The binder covers a surface of strands and loops on the 10 kDa chaperonin from Rhodospirillales, where hydrophobic side chains and prolines lie alongside several acidic residues and the C-terminal tail. It is a 76-residue minibinder that meets this target mostly through its own strands.

Target sequence: MAIAERVIFQPYVEAKRGGGVKPGLPVACRSPEDGQRRAEKAMAGGMIVGGHVVRIMADEDAGDYGEPEFLHVYGRVPEAA

Starting binder sequence: SPAIIYDPKKVKTPEDFLEAVKKNHPELKPDPKDPKVRESKELKIWWAYFRDKNGRLVLIIGILTKKGVVFLRFNL

Predicted starting complex, target first:
């Protein structure tokens, strides 16, 4: 079974108007652990207010795409209703 | 920087989600292998897969919030 793992760090920055957060540029990561390291470094550096580490498991050839997994949540993220 | 769409009155259905993606990312087309918008009630998200003009797989996630839908784009 050729399921590929893709891990992404999605940073959030403070929205200028109206409060809340907006997504910054996502960062492709080599692994969940790499995503965690990048998120922690970015949080410590003070350039972002929050982040998600997201994992996607997909068999692209079969069109078999899994539900995105939010492995780690840092700081402020868009609030679910 | 990608545009954020969080107007709950305009994005209420899977069709609204697809229309919003088409408007903000006109180069993307639904992936013919899995063109459907999917929902997780647990995570309170919608997601769907697209292809760009080069055939690259792109994931769009809509996070459902009280203020509207926050769109994320991942070029895979």
């Amino acid at each position: 079974m050729a399921i590929a793992e893709r891990v992404i760090f999605q940073p959030y920055v403070e929205a200028k108007r109206g409060g809340g957060v907006k997504p910054g540029l996502p960062v492709a990561c080599r692994s969940p652990e790499d995503g965690q390291r990048r998120a922690e470094k970015a949080m410590a550096g003070g350039m972002i207010v929050g982040g998600h580490v997201v994992r996607i498991m997909a068999d692209e050839d079969a069109g078999d795409y899994g539900e995105p997994e939010f492995l780690h949540v840092y700081g402020r993220v868009p609030e679910a209703a | 920087s990608p545009a954020i769409i969080y107007d709950p009155k305009k994005v209420k259905t899977p069709e609204d989600f697809l229309e919003a993606v088409k408007k903000n990312h006109p180069e993307l087309k639904p992936d013919p292998k899995d063109p459907k918008v999917r929902e997780s009630k647990e995570l309170k998200i919608w997601w769907a897969y697209f292809r760009d003009k080069n055939g690259r797989l792109v994931l769009i996630i809509g996070i459902l919030t009280k203020k509207g839908v926050v769109f994320l784009r991942f070029n895979l």

All structures and outcomes here come from computation, and none from experiment. Each variant is built on and compared with the baseline, meaning the best design so far. Mutations are always in the binder.

Q: What does V70F+L76W do, in the binder's fifth strand and at its C-terminus?

A: It brings a large predicted loss. Phenylalanine keeps valine's contacts with target P23 and P78 and adds Y12, V21 and K22. Tryptophan reaches target I56 but loses the backbone hydrogen bond to R6. Binder R51 and F74 also part from target E60 and V54, respectively, so the added bulk may unsettle the wider fit.

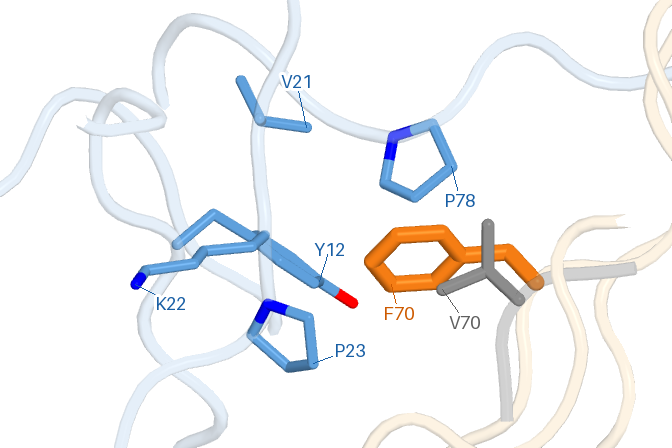
V70F is shown with the old side chain gray, the new one orange and target Y12, V21, K22, P23 and P78 blue. These views use one predicted model apiece and draw its polar contacts as dashes; the text follows the consensus of the predictions, so the two can differ.

Q: How does R51Y+T65H fare, in the third and fourth strands?

A: The predicted loss is large. In the baseline, binder R51 forms a salt bridge with target E60, and binder T65 rests against target P78 and E79. The variant cannot be placed reliably on the target, so there are no new contacts to show which mutation is responsible.

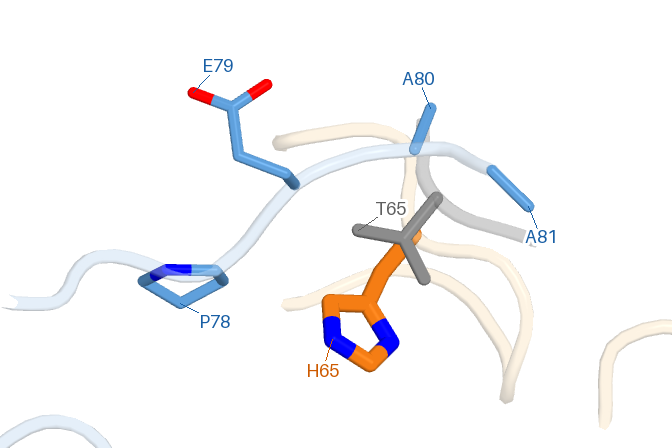
T65H is shown near target P78, E79, A80 and A81.

Q: What follows from shortening two strand side chains with R51A+L72A?

A: A large predicted loss follows, with no dependable model of the complex. Alanine can neither replace arginine's charge opposite target E60 nor fill leucine's space against target Q10 and P23. Lost packing is a plausible cause, though this pair does not separate the two effects.

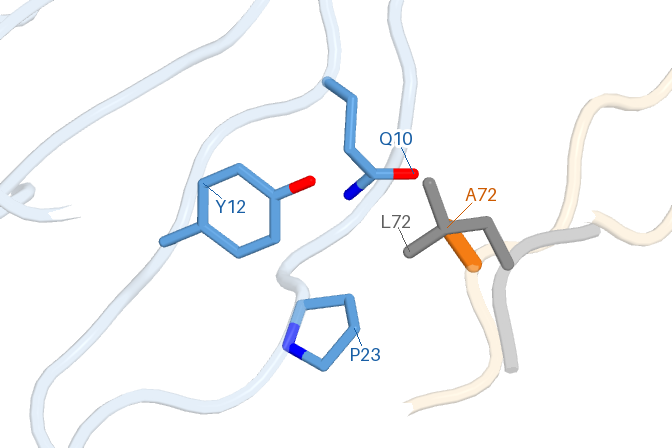
L72A appears beside target Q10, Y12 and P23.

Q: What about D34Q+F74W, in a loop and the fifth strand?

A: This is a predicted gain, and both mutations enter the baseline. Glutamine stays against target Y65 and adds hydrogen bonds to the backbone of G63 and Y65. Tryptophan retains target I8, P26 and V54, reaches I56 and hydrogen-bonds to Q10, as its ring NH allows. Together these may outweigh the hydrogen bonds lost by binder D31 and K33.

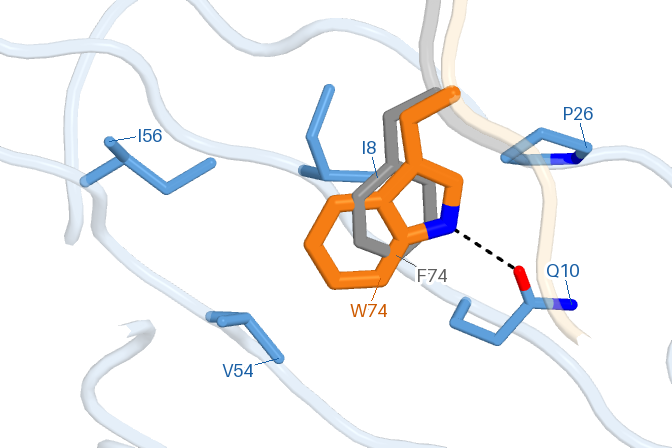
F74W is shown among target I8, Q10, P26, V54 and I56.

Q: How does the fourth strand respond to L59F?

A: The model predicts a large loss. Leucine touches target I56, and phenylalanine adds P68, but binder L76 loses its backbone hydrogen bond to target R6. A rigid ring here may shift the sheet enough to disturb the binder's C-terminus.

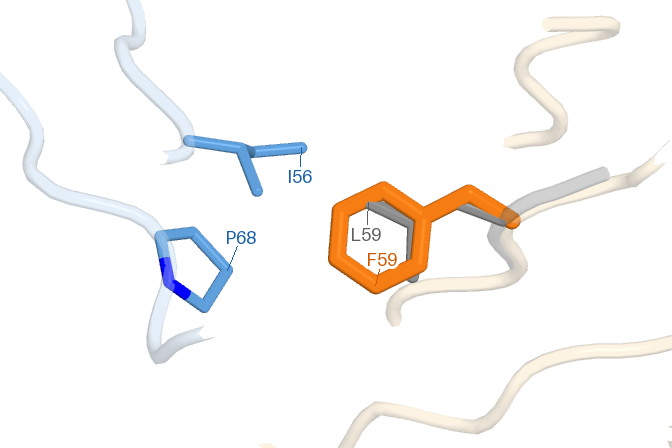
L59F is drawn with target I56 and P68.

Q: What is the effect of K44L, in the third strand?

A: The prediction is essentially unchanged, and the baseline keeps K44. Leucine touches target A80, as lysine does, and also A81, while binder Q34 loses its hydrogen bond to target G63. A positive charge seems unnecessary beside these alanines.

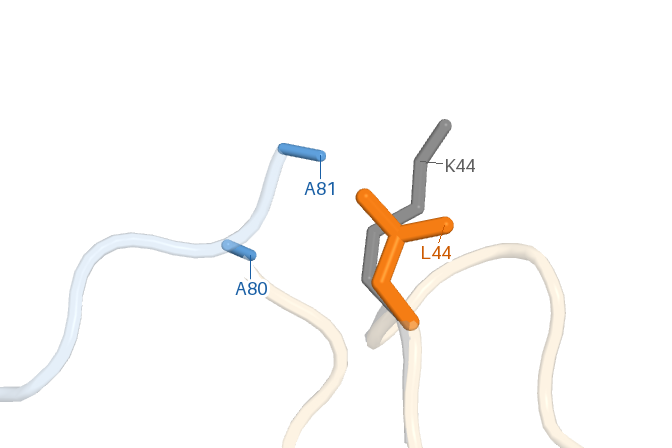
K44L appears next to target A80 and A81.

Q: What comes of W47E+K66V, in the third strand and a loop?

A: It produces a large predicted loss and leaves the binder's placement uncertain. In the baseline, binder W47 lies against target E67 and P68, and binder K66 against target A81. Glutamate would remove a broad ring and bring like charges together near E67, a plausible penalty, though K66V may also contribute.

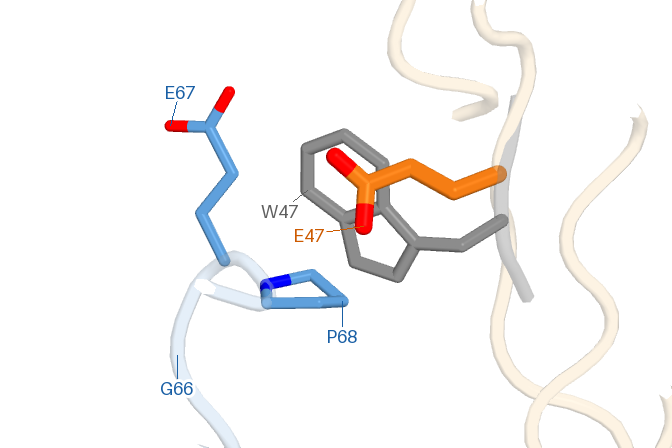
W47E is shown with target G66, E67 and P68.

Q: How does L76F compare, at the binder's C-terminus?

A: Alone, it causes a large predicted loss. Leucine contacts target I56 and makes a backbone hydrogen bond to R6, whereas phenylalanine only leans on R6. This site appears to accommodate a branched aliphatic side chain better than a ring.

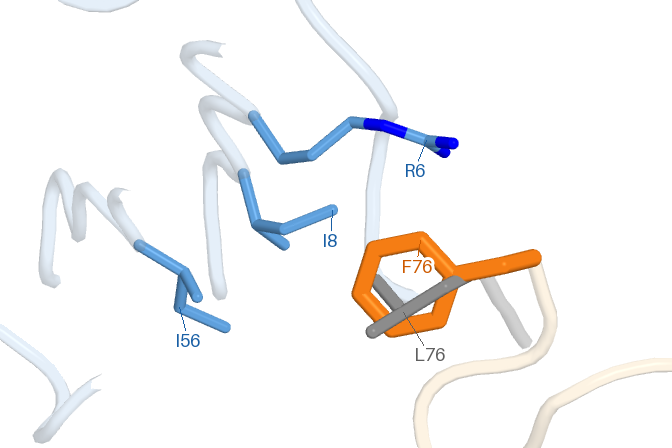
L76F is drawn beside target R6, I8 and I56.

Q: What happens with I45Y+Y49N, both in the third strand?

A: There is no clear predicted change, so neither is kept. Tyrosine at 45 extends isoleucine's contact with target P68 to E67 and F70, hydrogen-bonding to E67 and the P68 backbone. Asparagine at 49 still touches target Y65 but drops the hydrogen bond to the G66 backbone, and binder Q34 loses its hydrogen bonds too. The changes may offset each other.

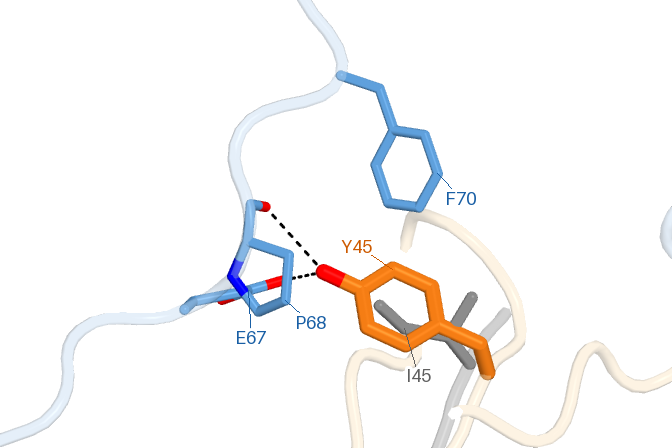
I45Y appears with target E67, P68 and F70.

Q: What does I63M do in the fourth strand?

A: It yields a predicted gain and joins the baseline. Methionine keeps isoleucine's contact with target P78 and also reaches H52, probably because its unbranched chain is longer and more flexible. Binder K66 gains a backbone hydrogen bond with target E79, while binder L76 picks up target I8 and loses its hydrogen bond to R6.

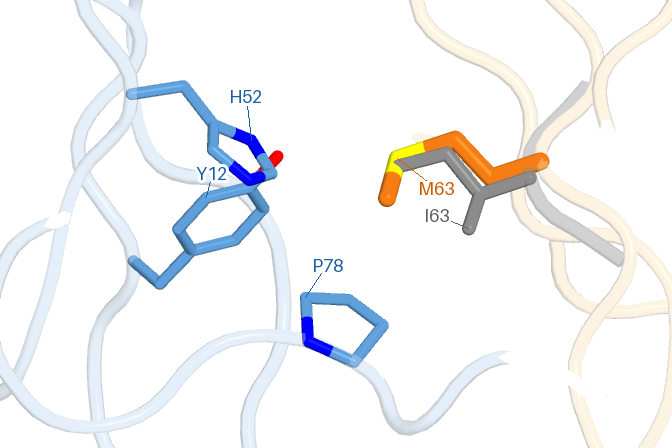
I63M is shown among target Y12, H52 and P78.

Q: How does Y49Q+L72P turn out, in the third and fifth strands?

A: The result is a predicted loss. Glutamine stays on target Y65, trading tyrosine's hydrogen bond to the G66 backbone for bonds to the G63 and Y65 backbone. Proline only grazes target Q10 and P23, which leucine covers. It also lacks the backbone NH used in strand pairing, making it the likelier, though unproven, cause.

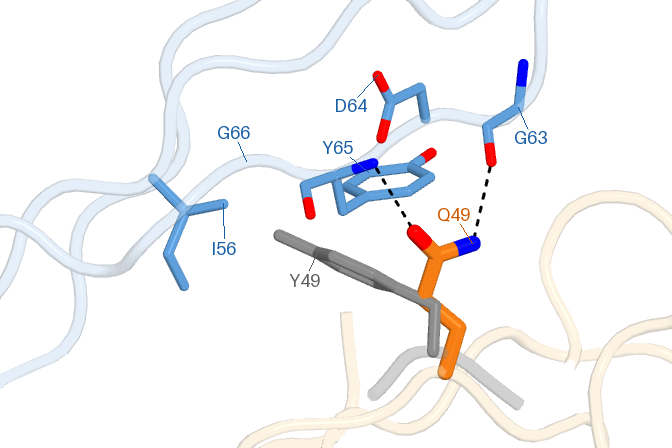
Y49Q is drawn with target I56, G63, D64, Y65 and G66.

Q: What if Q34D restores the starting loop residue?

A: The prediction stays about level, and Q34 remains in the baseline. Either side chain rests on target Y65. Binder K33 gains a hydrogen bond to the target D61 backbone, while binder R38 loses one to the Y65 backbone. This region seems to allow alternative polar arrangements.

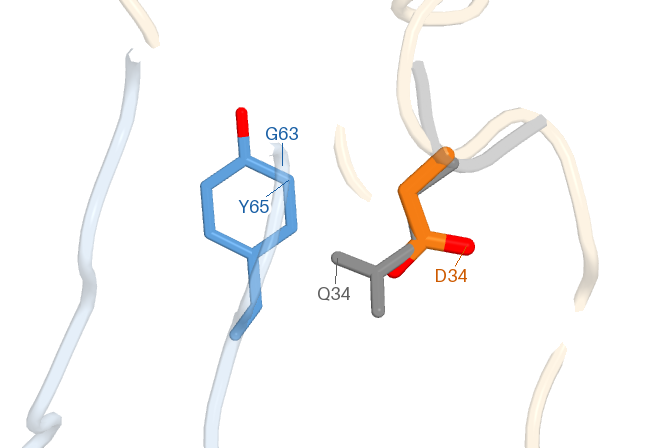
Q34D appears near target G63 and Y65.

Q: What results from exchanging aromatic strand residues with W47Y+W74F?

A: The pair gives a predicted gain and is carried forward. Tyrosine covers target E67 and P68, as tryptophan does. Phenylalanine keeps target I8, Q10, P26 and V54 but gives up I56 and the Q10 hydrogen bond. Binder L43 now reaches target E67, and binder L59 target P68. Smaller rings may let the sheet settle closer, but neither mutation can be credited alone.

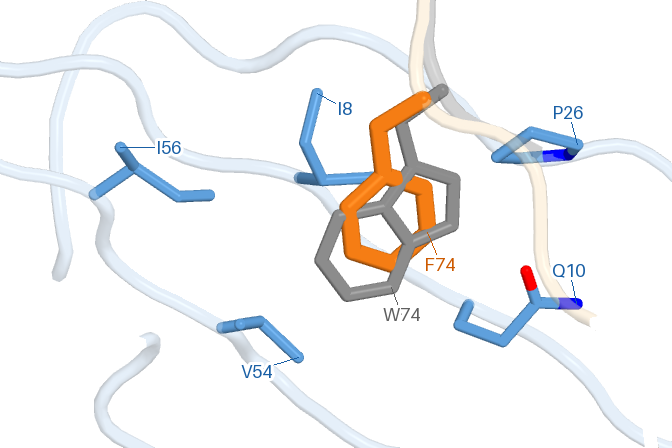
W74F is shown with target I8, Q10, P26, V54 and I56.

Q: Where does K44I+L72Q stand, with changes in the third and fifth strands?

A: It shows a large predicted loss. Isoleucine merely brushes target A81, losing lysine's contact with A80 and hydrogen bond to the A81 backbone. Glutamine keeps leucine's partners and hydrogen-bonds to target Q10 and Y12, yet binder F74 leaves target V54. Since K44L is tolerated, the cost of burying a polar group at 72 is the more plausible explanation.

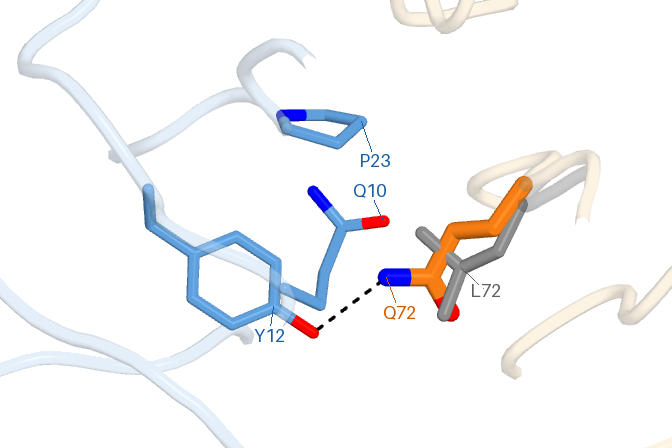
L72Q is drawn beside target Q10, Y12 and P23.

Q: How does Y47E+L76Y perform, in the third strand and at the C-terminus?

A: A large loss is predicted, and no trustworthy arrangement emerges. In the baseline, binder Y47 covers target E67 and P68, while binder L76 nestles against target R6, I8 and I56. An acid at 47 and a ring at 76 both echo earlier losses, and either could be responsible.

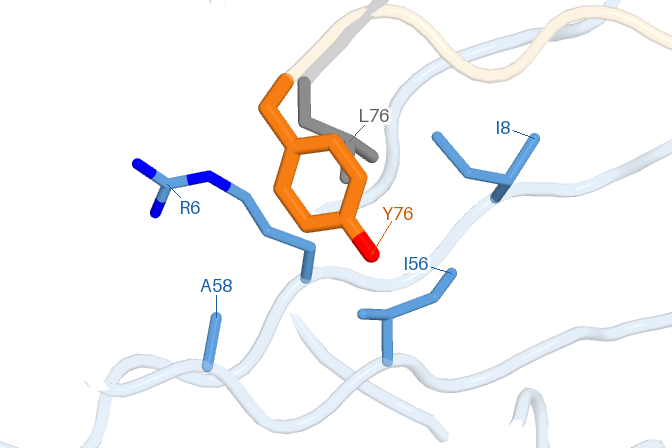
L76Y, laid onto the earlier design's pose, is shown with target R6, I8, I56 and A58.

Q: What does R51M change, in the third strand?

A: It is neutral in the prediction, and R51 stays. Arginine forms a salt bridge with target E60 and a hydrogen bond to Y65, whereas methionine finds no consistent partner. Those bonds therefore look dispensable, which suggests that losing the salt bridge does not by itself explain the earlier paired losses.

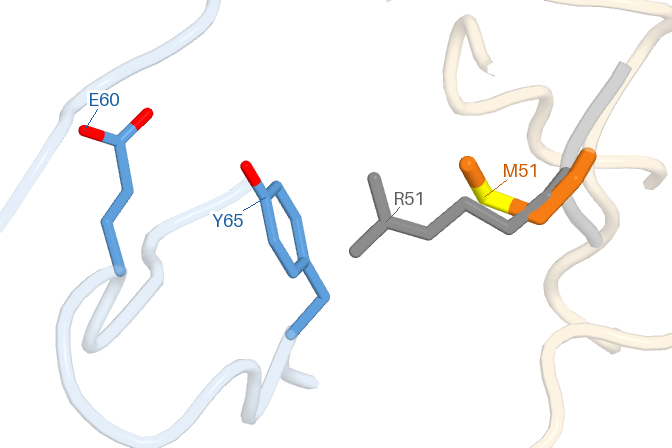
R51M appears with target E60 and Y65.

Q: How does K44N fare in the same strand?

A: Neither a gain nor a loss is predicted, and the baseline stands. Asparagine only skims target A80 and A81 and lacks lysine's hydrogen bond to the A81 backbone. Binder P2 gains contact with target L25, and binder D31 with target Y65. As with K44L, position 44 appears tolerant.

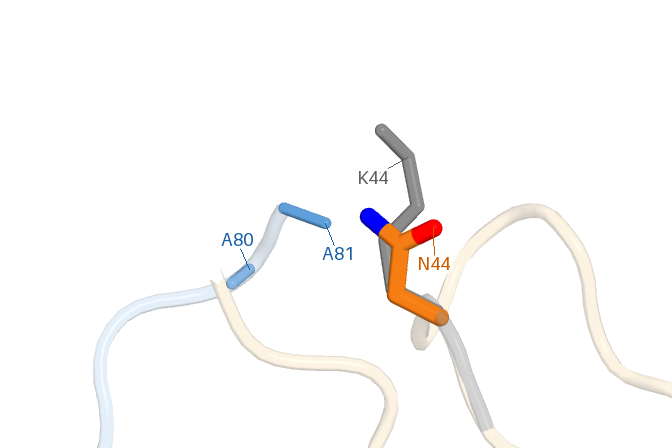
K44N is shown next to target A80 and A81.

The best design overall carries D34Q+W47Y+I63M, with position 74 back at phenylalanine. It represents a large predicted gain over the start, and its interface is modelled with confidence.

Final binder sequence: SPAIIYDPKKVKTPEDFLEAVKKNHPELKPDPKQPKVRESKELKIWYAYFRDKNGRLVLIIGMLTKKGVVFLRFNL

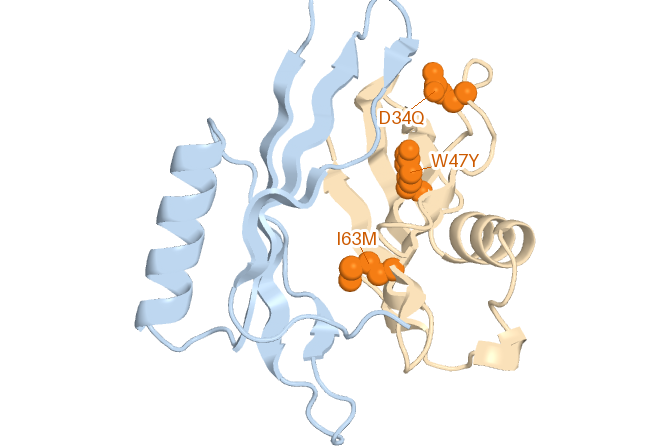
The whole final complex is shown with the target pale blue, the binder pale orange and the side chains that differ from the start as orange spheres.

Against this target, the predictions favor a sheet of closely fitted, mostly hydrophobic side chains. Binder L72, F74 and L76 cover the target patch formed by R6, I8, Q10, P23, P26, V54 and I56. Leucine is preferred at 72 and 76, while 74 accepts phenylalanine or tryptophan. Leucine also suits 59, against target I56 and P68, and an aromatic ring suits 47, over target E67 and P68. Flexible methionine at 63 is the only gain traced to a single mutation. In the final model it touches target Y12 and P78, while binder L64 and K66 hold the target's tail through backbone hydrogen bonds. Binder positions 34, 44 and 51 allow more freedom.

The predictions most directly disfavor phenylalanine at 59 or 76. Paired mutations also caution against other rings at 76, glutamate at 47, and alanine, proline or glutamine at 72, while V70F, T65H and K66V remain suspect without being isolated. Extra contacts or hydrogen bonds alone do not ensure a predicted gain, so a side chain is best judged by how the whole interface fits around it.